# Side-chain replacements in a minibinder against a Bacteroidales protein

The target was a bacterial bifunctional deaminase-reductase C-terminal domain-containing protein from Bacteroidales.

Target sequence: MGKVQILAVLTMDGCHSSELYGKAYEDLRLDRCDIDKIGENALYHVTPDYSISMLDEWRKDNTNICYLAEATPDNSDYINGLLRMRVVDEIILYTVPFISGTGRHFFKSALPEARWTLSSQKSYSNGVYRSIYTRKETMK

Starting minibinder sequence: SEAEERYEALMQALRTRIAELEAGESSIGFVLEQHQKYFENQKDGWSPEQVAASQALIDKVEALEQ

A model of the two together, with the target as the first chain:
Amino acid sequence: MGKVQILAVLTMDGCHSSELYGKAYEDLRLDRCDIDKIGENALYHVTPDYSISMLDEWRKDNTNICYLAEATPDNSDYINGLLRMRVVDEIILYTVPFISGTGRHFFKSALPEARWTLSSQKSYSNGVYRSIYTRKETMK
Amino acid sequence: SEAEERYEALMQALRTRIAELEAGESSIGFVLEQHQKYFENQKDGWSPEQVAASQALIDKVEALEQ
């Protein structure tokens, strides 16, 4: 089967980092944390124009194809739909060493309860941490 | 290997796209651009034969879309 991935870059308190700015954030140098490689290794970059049911069909019909959805505050309903439909195979979390305090949260209420397996982790010298979680099959 | 998996992913996607175009089916816009960008990002890890094969399918998709 193909693979549907979510990429989320979050503060320590779980808020989208896309609205962070300023010298302290720019000095973090996320471009040195393999984020560009995540994007380059995905054949399709998925937007809300992609039907969730069609994406589910495509991932089943194709092998080795990676579909990447980058999570932002503006597409949170679409990302939540991917999670609710159990279409997401991997979540790639980058934690930046900032506390937002008042930012918009990635994890919303009412997401389906499920166990995820930590499949990869990496720490960067700038304090960024990447974890990759793979969805476990239905609990048995 | 990772390079072989990415080559196979592009080839499968291109074959699927060609089949859609030959059947007269519509699809999401910007698909050719995504195939081309992925090819450029990944081709340095492929053999000359793989690069030529993927380029040939990209050219066929482009011709069918016109």

All structures and effects on binding described here came from computation, and none was measured.

1. The first candidate, H35L+Y38F in helix 2, ranked lower than the starting design, which remained the running best. Binder H35 had hydrogen-bonded to target Y44, and Y38 had rested against target N41, A42 and L43. The candidate could not be placed reliably on the target. Both replacements removed polar groups, which may have mattered, but their effects could not be separated.

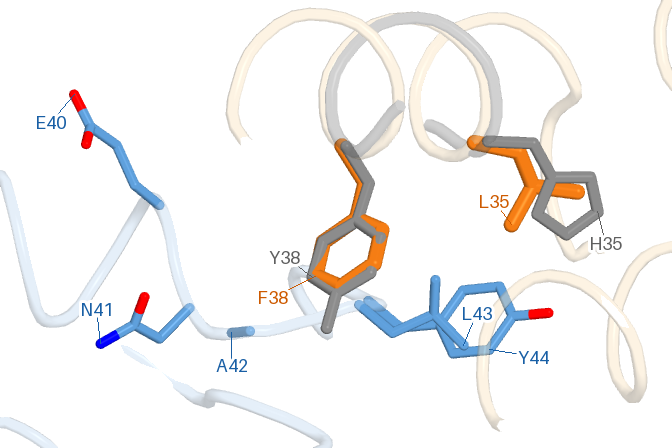
H35L+Y38F near target residues E40 to Y44, with old side chains in gray, new ones in orange and target residues in blue. The close-ups each come from a single predicted structure, whose polar contacts are dashed; the discussion ignores those that don't recur across predictions.

2. R6H, in helix 1, left predicted affinity about the same and was not kept. Histidine lay against target N41 as arginine had, suggesting that this contact did not need a long, charged side chain. Elsewhere, binder I28 lost contact with target W58.

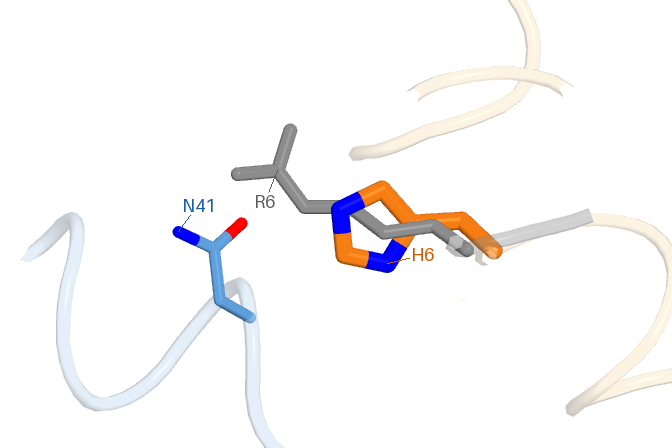
R6H beside target N41.

3. With R6N, the design ranked about level with the running best, which was retained. The shorter asparagine only grazed target N41, and binder Q42 lost its hydrogen bond to the same residue. Neither contact appeared to contribute much in this design.

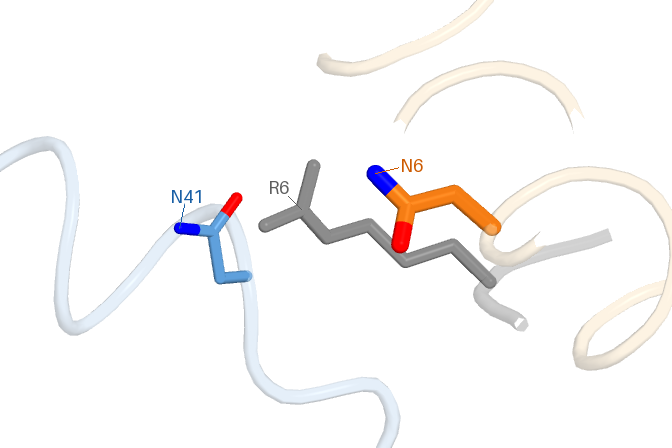
R6N beside target N41.

4. R6V+V31L+N41H greatly underperformed in silico. Binder R6 had contacted target N41, loop residue V31 had brushed target Y44, and binder N41 in helix 2 had met target E40. No dependable complex emerged. Since position 6 had tolerated other residues, suspicion fell on the other two replacements, although valine's poor fit to helices could also have contributed.

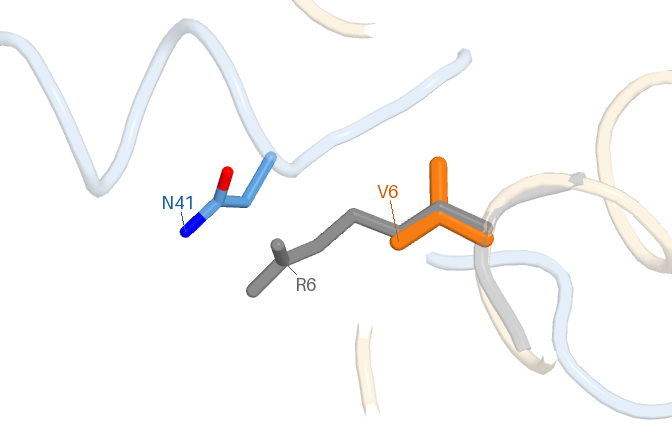
R6V near target N41, with the candidate laid onto the earlier design's pose.

5. T16R+H35Q+S54A gave higher predicted affinity and became the running best. In helix 1, T16 had scarcely reached target N62, whereas R16 lay against target W58 and formed a salt bridge with D61. Arginine suits such a site, offering a long surface to an aromatic ring and a positive charge to a carboxylate. Binder Q35 preserved the hydrogen bond to target Y44, and position 54 in helix 3 made no lasting contact. Binder V31 gained contact with target Y44, while R6 lost target N41 and Q12 lost target N62 and T63. R16 was a plausible source of the gain, but was not tested alone.

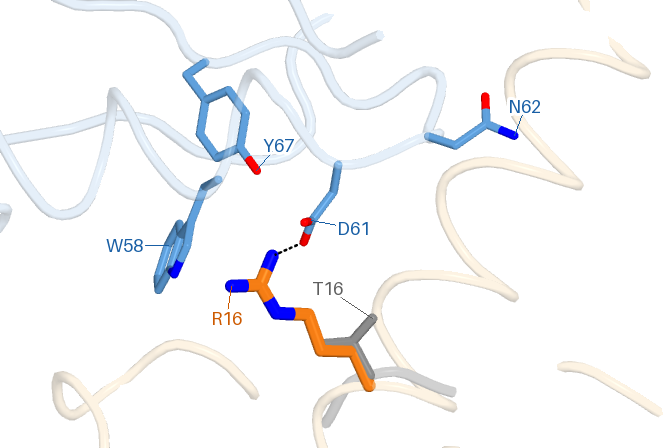
T16R among target W58, D61, N62 and Y67.

6. The modelled interaction became much weaker with A9Y. The small helix 1 alanine had fitted against target N64 and I65, and the tyrosine candidate had no credible bound arrangement. A large ring probably could not be accommodated where the helix approached the target so closely.

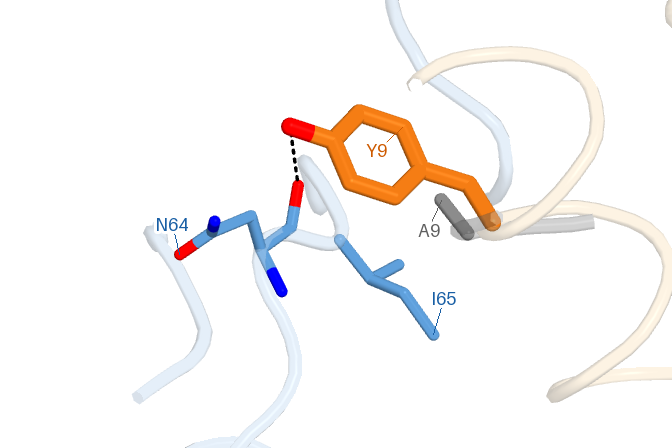
A9Y beside target N64 and I65.

7. A9H+Q34F ranked far lower than the running best, and its position on the target was uncertain. Histidine added bulk opposite target N64 and I65. In helix 2, phenylalanine removed the Q34 amide, which had lain against target Y44 and H45 and hydrogen-bonded to the H45 backbone and to Y50. Crowding, lost hydrogen bonds or both could have been responsible.

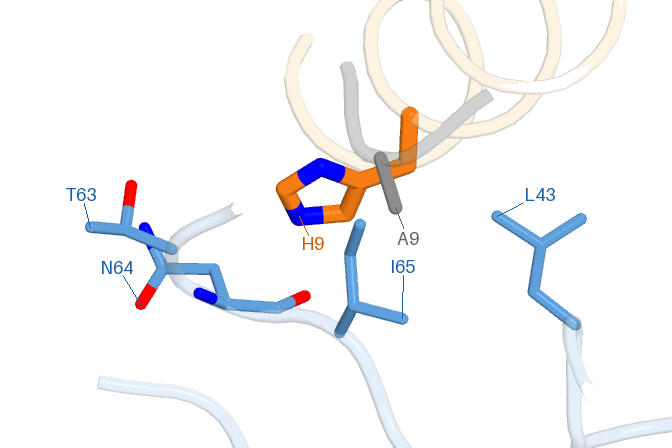
A9H near target L43, T63, N64 and I65.

8. K37R, in helix 2, outperformed the running best in silico and was carried forward. Lysine had made no persistent contact, but arginine hydrogen-bonded to the backbone of target A42 and L43. Binder A13 also gained contact with target L43. Arginine's flat guanidinium group can donate hydrogen bonds to neighbouring carbonyls at once, so the gain probably came from geometry, the charge being unchanged.

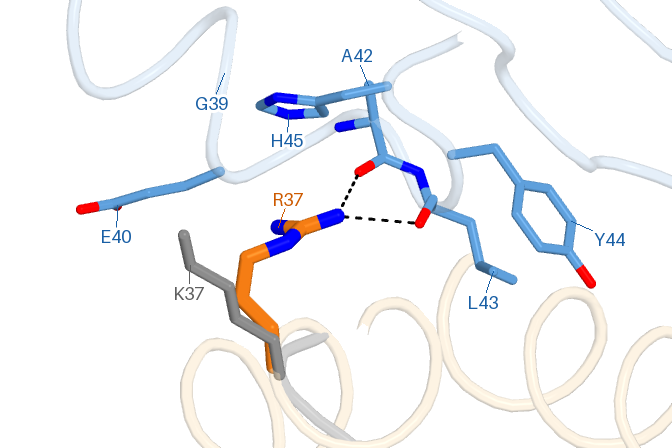
K37R alongside target residues G39 to H45.

9. Predicted affinity was far lower with Q34D, and no reliable complex was obtained. Glutamine had linked the target H45 backbone and Y50 while resting against Y44. Aspartate is shorter, negatively charged and unable to donate a side-chain hydrogen bond, so it probably could not reproduce that whole arrangement.

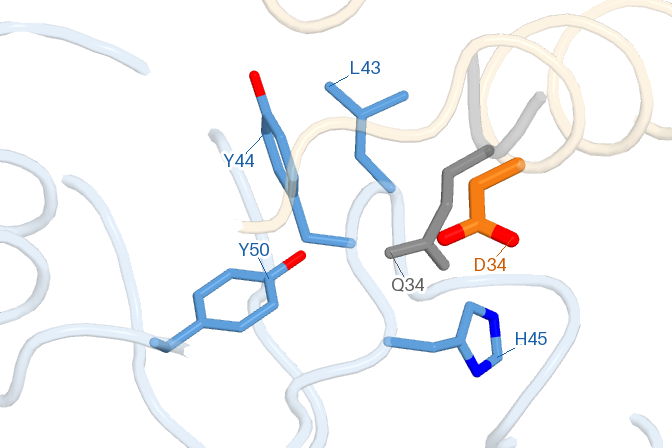
Q34D among target L43, Y44, H45 and Y50.

10. A13F+R16S+E20W, all in helix 1, made the modelled interaction much weaker. In the running best, A13 touched target L43 and Y44, R16 met target W58 and now hydrogen-bonded to Y67, and E20 skimmed target W58. The candidate's binding mode was unresolved, so the cost of adding two bulky rings could not be distinguished from that of losing the arginine.

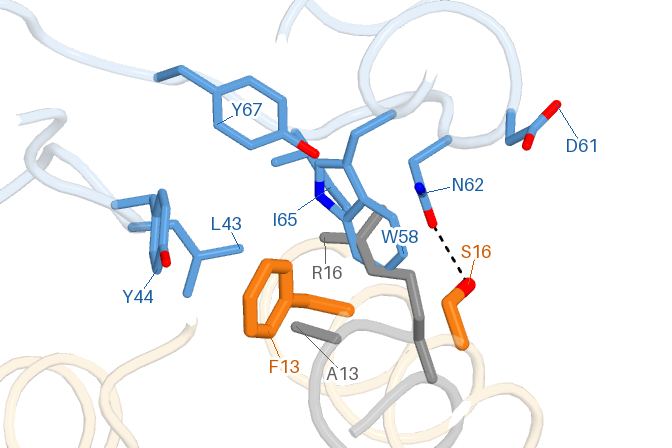
A13F+R16S near target L43, Y44, W58, D61 and Y67.

11. A9L+Q34Y+N41I underperformed by a wide margin in silico and yielded no trustworthy placement. It enlarged the residue facing target N64 and I65 and removed the amide bonded to target H45 and Y50, echoing earlier unfavorable changes. Binder N41 had only a marginal contact with target E40, but its replacement could not be ruled out as a cause.

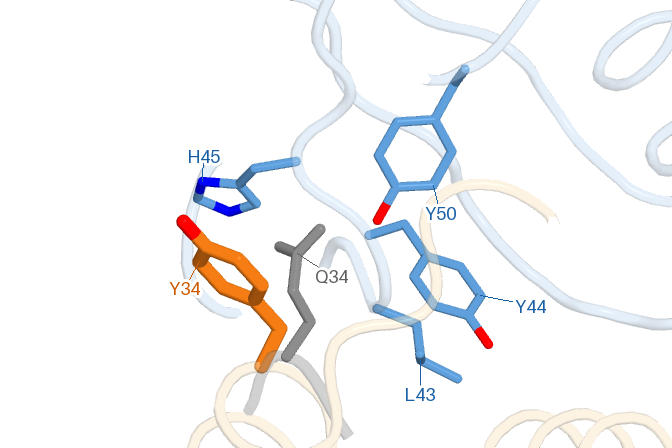
Q34Y near target L43, Y44, H45 and Y50, with the candidate superimposed on the earlier design's pose.

12. The loop replacement I28N ranked lower. Isoleucine had nestled against target Y50, M54 and W58, a largely hydrophobic patch with which the polar asparagine kept no stable contact. Binder Q12 gained a hydrogen bond to the target N64 backbone and F30 met target Y50, but these apparently did not make up for the loss.

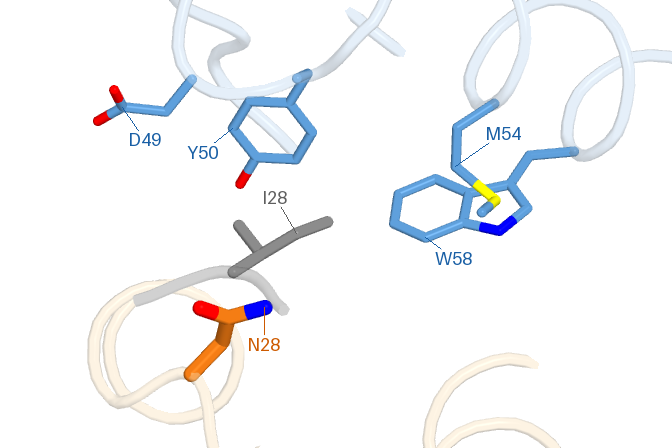
I28N near target D49, Y50, M54 and W58.

13. R37I lowered predicted affinity sharply. Arginine had hydrogen-bonded to the backbone of target A42 and L43, which isoleucine's short hydrocarbon side chain cannot do. The candidate could not be positioned with confidence, consistent with those bonds helping to anchor helix 2.

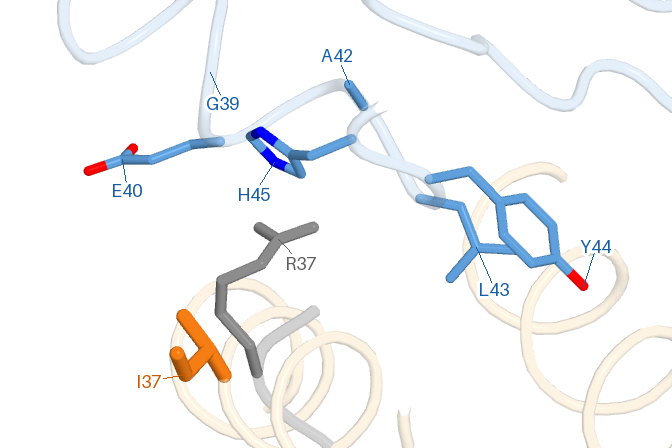
R37I alongside target residues G39 to H45.

14. A13D+F30P ranked far higher and became the running best. D13 kept alanine's contacts with target L43 and Y44, reached I65 and hydrogen-bonded to Y44, whose hydroxyl is a natural partner for a carboxylate. In the loop, F30 had lacked a consistent contact, whereas P30 lay against target Y50 and hydrogen-bonded to it through its own backbone. Proline may have stiffened the loop in a suitable shape. Binder R16 switched its hydrogen bond from target Y67 to Y44, Q35 lost its bond to Y44, and Q12 regained target N62. Neither replacement was tested alone, so the gain belonged to the pair.

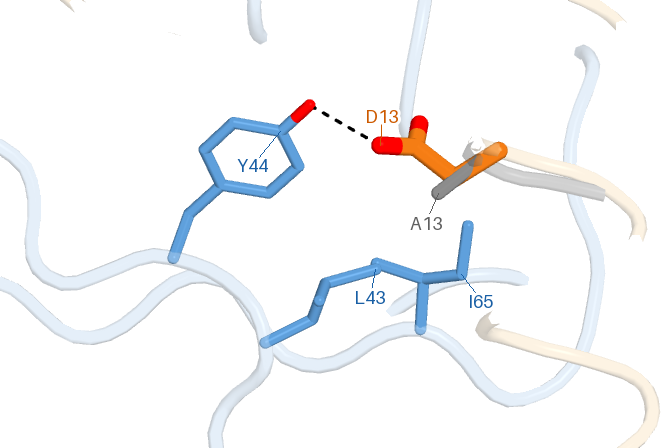
A13D among target L43, Y44 and I65.

15. With A9Y+R37F+Y38T, the modelled interaction was far weaker and no convincing complex formed. A9Y had already been damaging alone. In addition, F37 could not supply arginine's bonds to the target A42 and L43 backbone, and T38 offered less surface than tyrosine to target N41, A42 and L43. The share of each remained unknown.

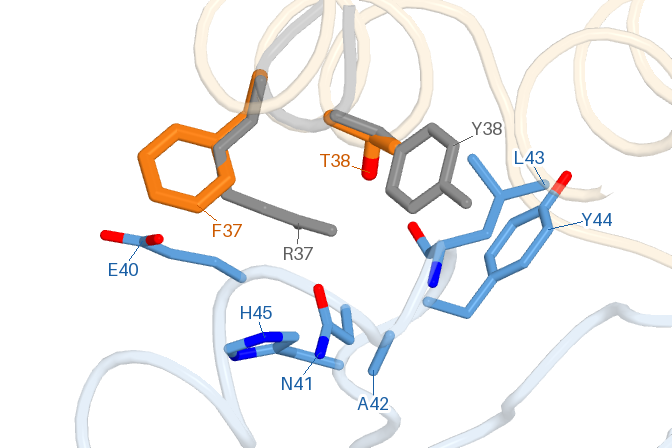
R37F+Y38T near target residues E40 to H45, with the candidate laid onto the earlier design's pose.

16. Q34H+R37K markedly underperformed in silico. H34 preserved glutamine's contacts, including the hydrogen bonds to the target H45 backbone and Y50, and also touched L43. K37, however, lost arginine's hold on target A42, L43 and H45, and binder Q42 lost its bond to target N41. Together with candidate 8, this pointed to position 37, although a cost from histidine could not be excluded.

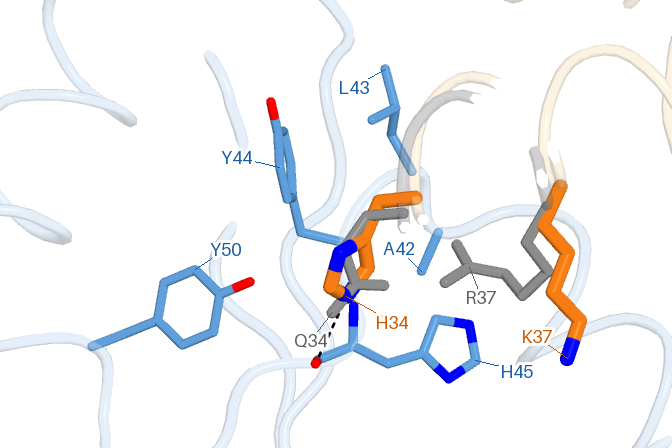
Q34H+R37K among target A42, L43, Y44, H45 and Y50.

17. I28G+Q34D gave much lower predicted affinity. Glycine gave up isoleucine's contact with target M54 and only brushed W58. D34 still met target Y44 and hydrogen-bonded to Y50, but no longer engaged H45. Binder Q12, R16 and R37 also lost contacts with target N62, W58 and A42, respectively, suggesting that the pair loosened both helices' fit to the target.

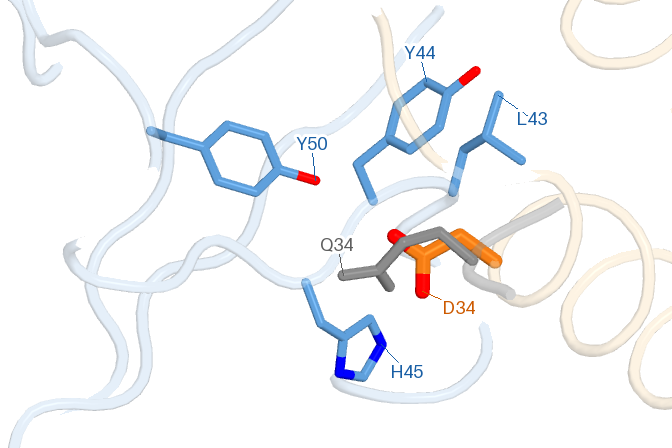
Q34D beside target L43, Y44, H45 and Y50.

18. The candidate carrying E5R+Y38W ranked far lower. In helix 1, R5 lost the contact that glutamate had made with target N64. W38 covered target N41, A42 and L43 as tyrosine had, yet nearby binder R37, N41 and Q42 lost interactions with target H45, E40 and N41, respectively. The larger ring may have displaced its neighbours, but the charge reversal at position 5 could also have mattered.

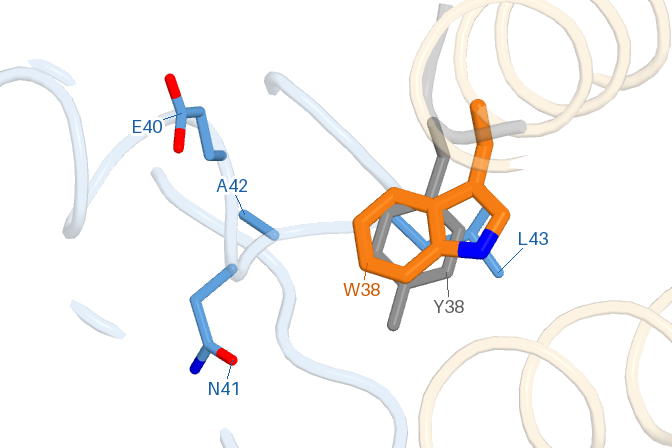
Y38W near target E40, N41, A42 and L43.

19. D13P weakened the modelled interaction greatly. Proline kept the contact with target I65 but lost L43 and Y44, including the hydrogen bond. Binder R16 also lost its bond to target Y44, and Q12 left target N62 and T63. New hydrogen bonds from Q35 to target Y44 and from R37 to the target G39 backbone did not compensate. Besides removing the carboxylate, proline probably distorted helix 1, since it lacks the backbone NH that a helix uses.

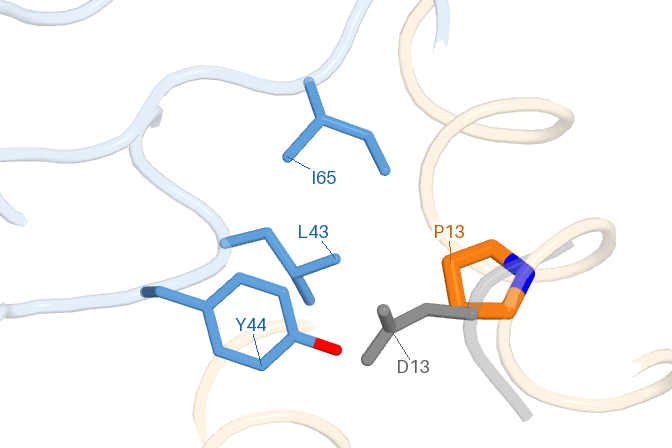
D13P among target L43, Y44 and I65.

The best design overall was candidate 14, which carried A13D+T16R+F30P+H35Q+K37R+S54A. It ranked far higher than the starting design, and its interface was predicted with confidence.

Final sequence: SEAEERYEALMQDLRRRIAELEAGESSIGPVLEQQQRYFENQKDGWSPEQVAAAQALIDKVEALEQ

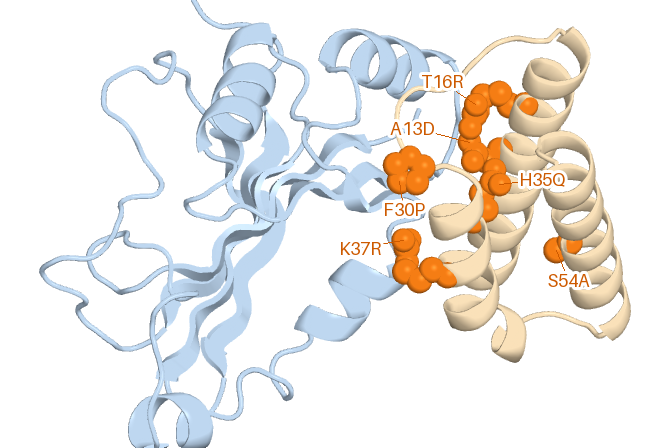
The whole final complex, with the target in pale blue, the binder in pale orange and side chains that differ from the start as orange spheres.

Taken together, the predictions favored a binder that surrounded target Y44 and Y50 and hydrogen-bonded to the target backbone between E40 and H45. In helix 2, the clearest preferences were glutamine at 34, bridging target H45 and Y50, and arginine at 37, reaching the backbone of target A42 and L43. Tyrosine at 38 covered the adjacent target loop, though it was never replaced alone. In helix 1, the predictions favored a small residue at 9, with aspartate at 13 and arginine at 16 both bonding to target Y44. The binder loop did best with a hydrophobic residue at 28, facing target M54, and proline at 30, against target Y50. D13, R16 and P30 each arrived with other replacements, so their individual contributions were less certain. Position 6 tolerated histidine or asparagine. The changes to avoid, according to the predictions, were bulk at 9, proline at 13, a polar residue such as asparagine at 28, aspartate at 34, and loss of arginine at 37, even to lysine.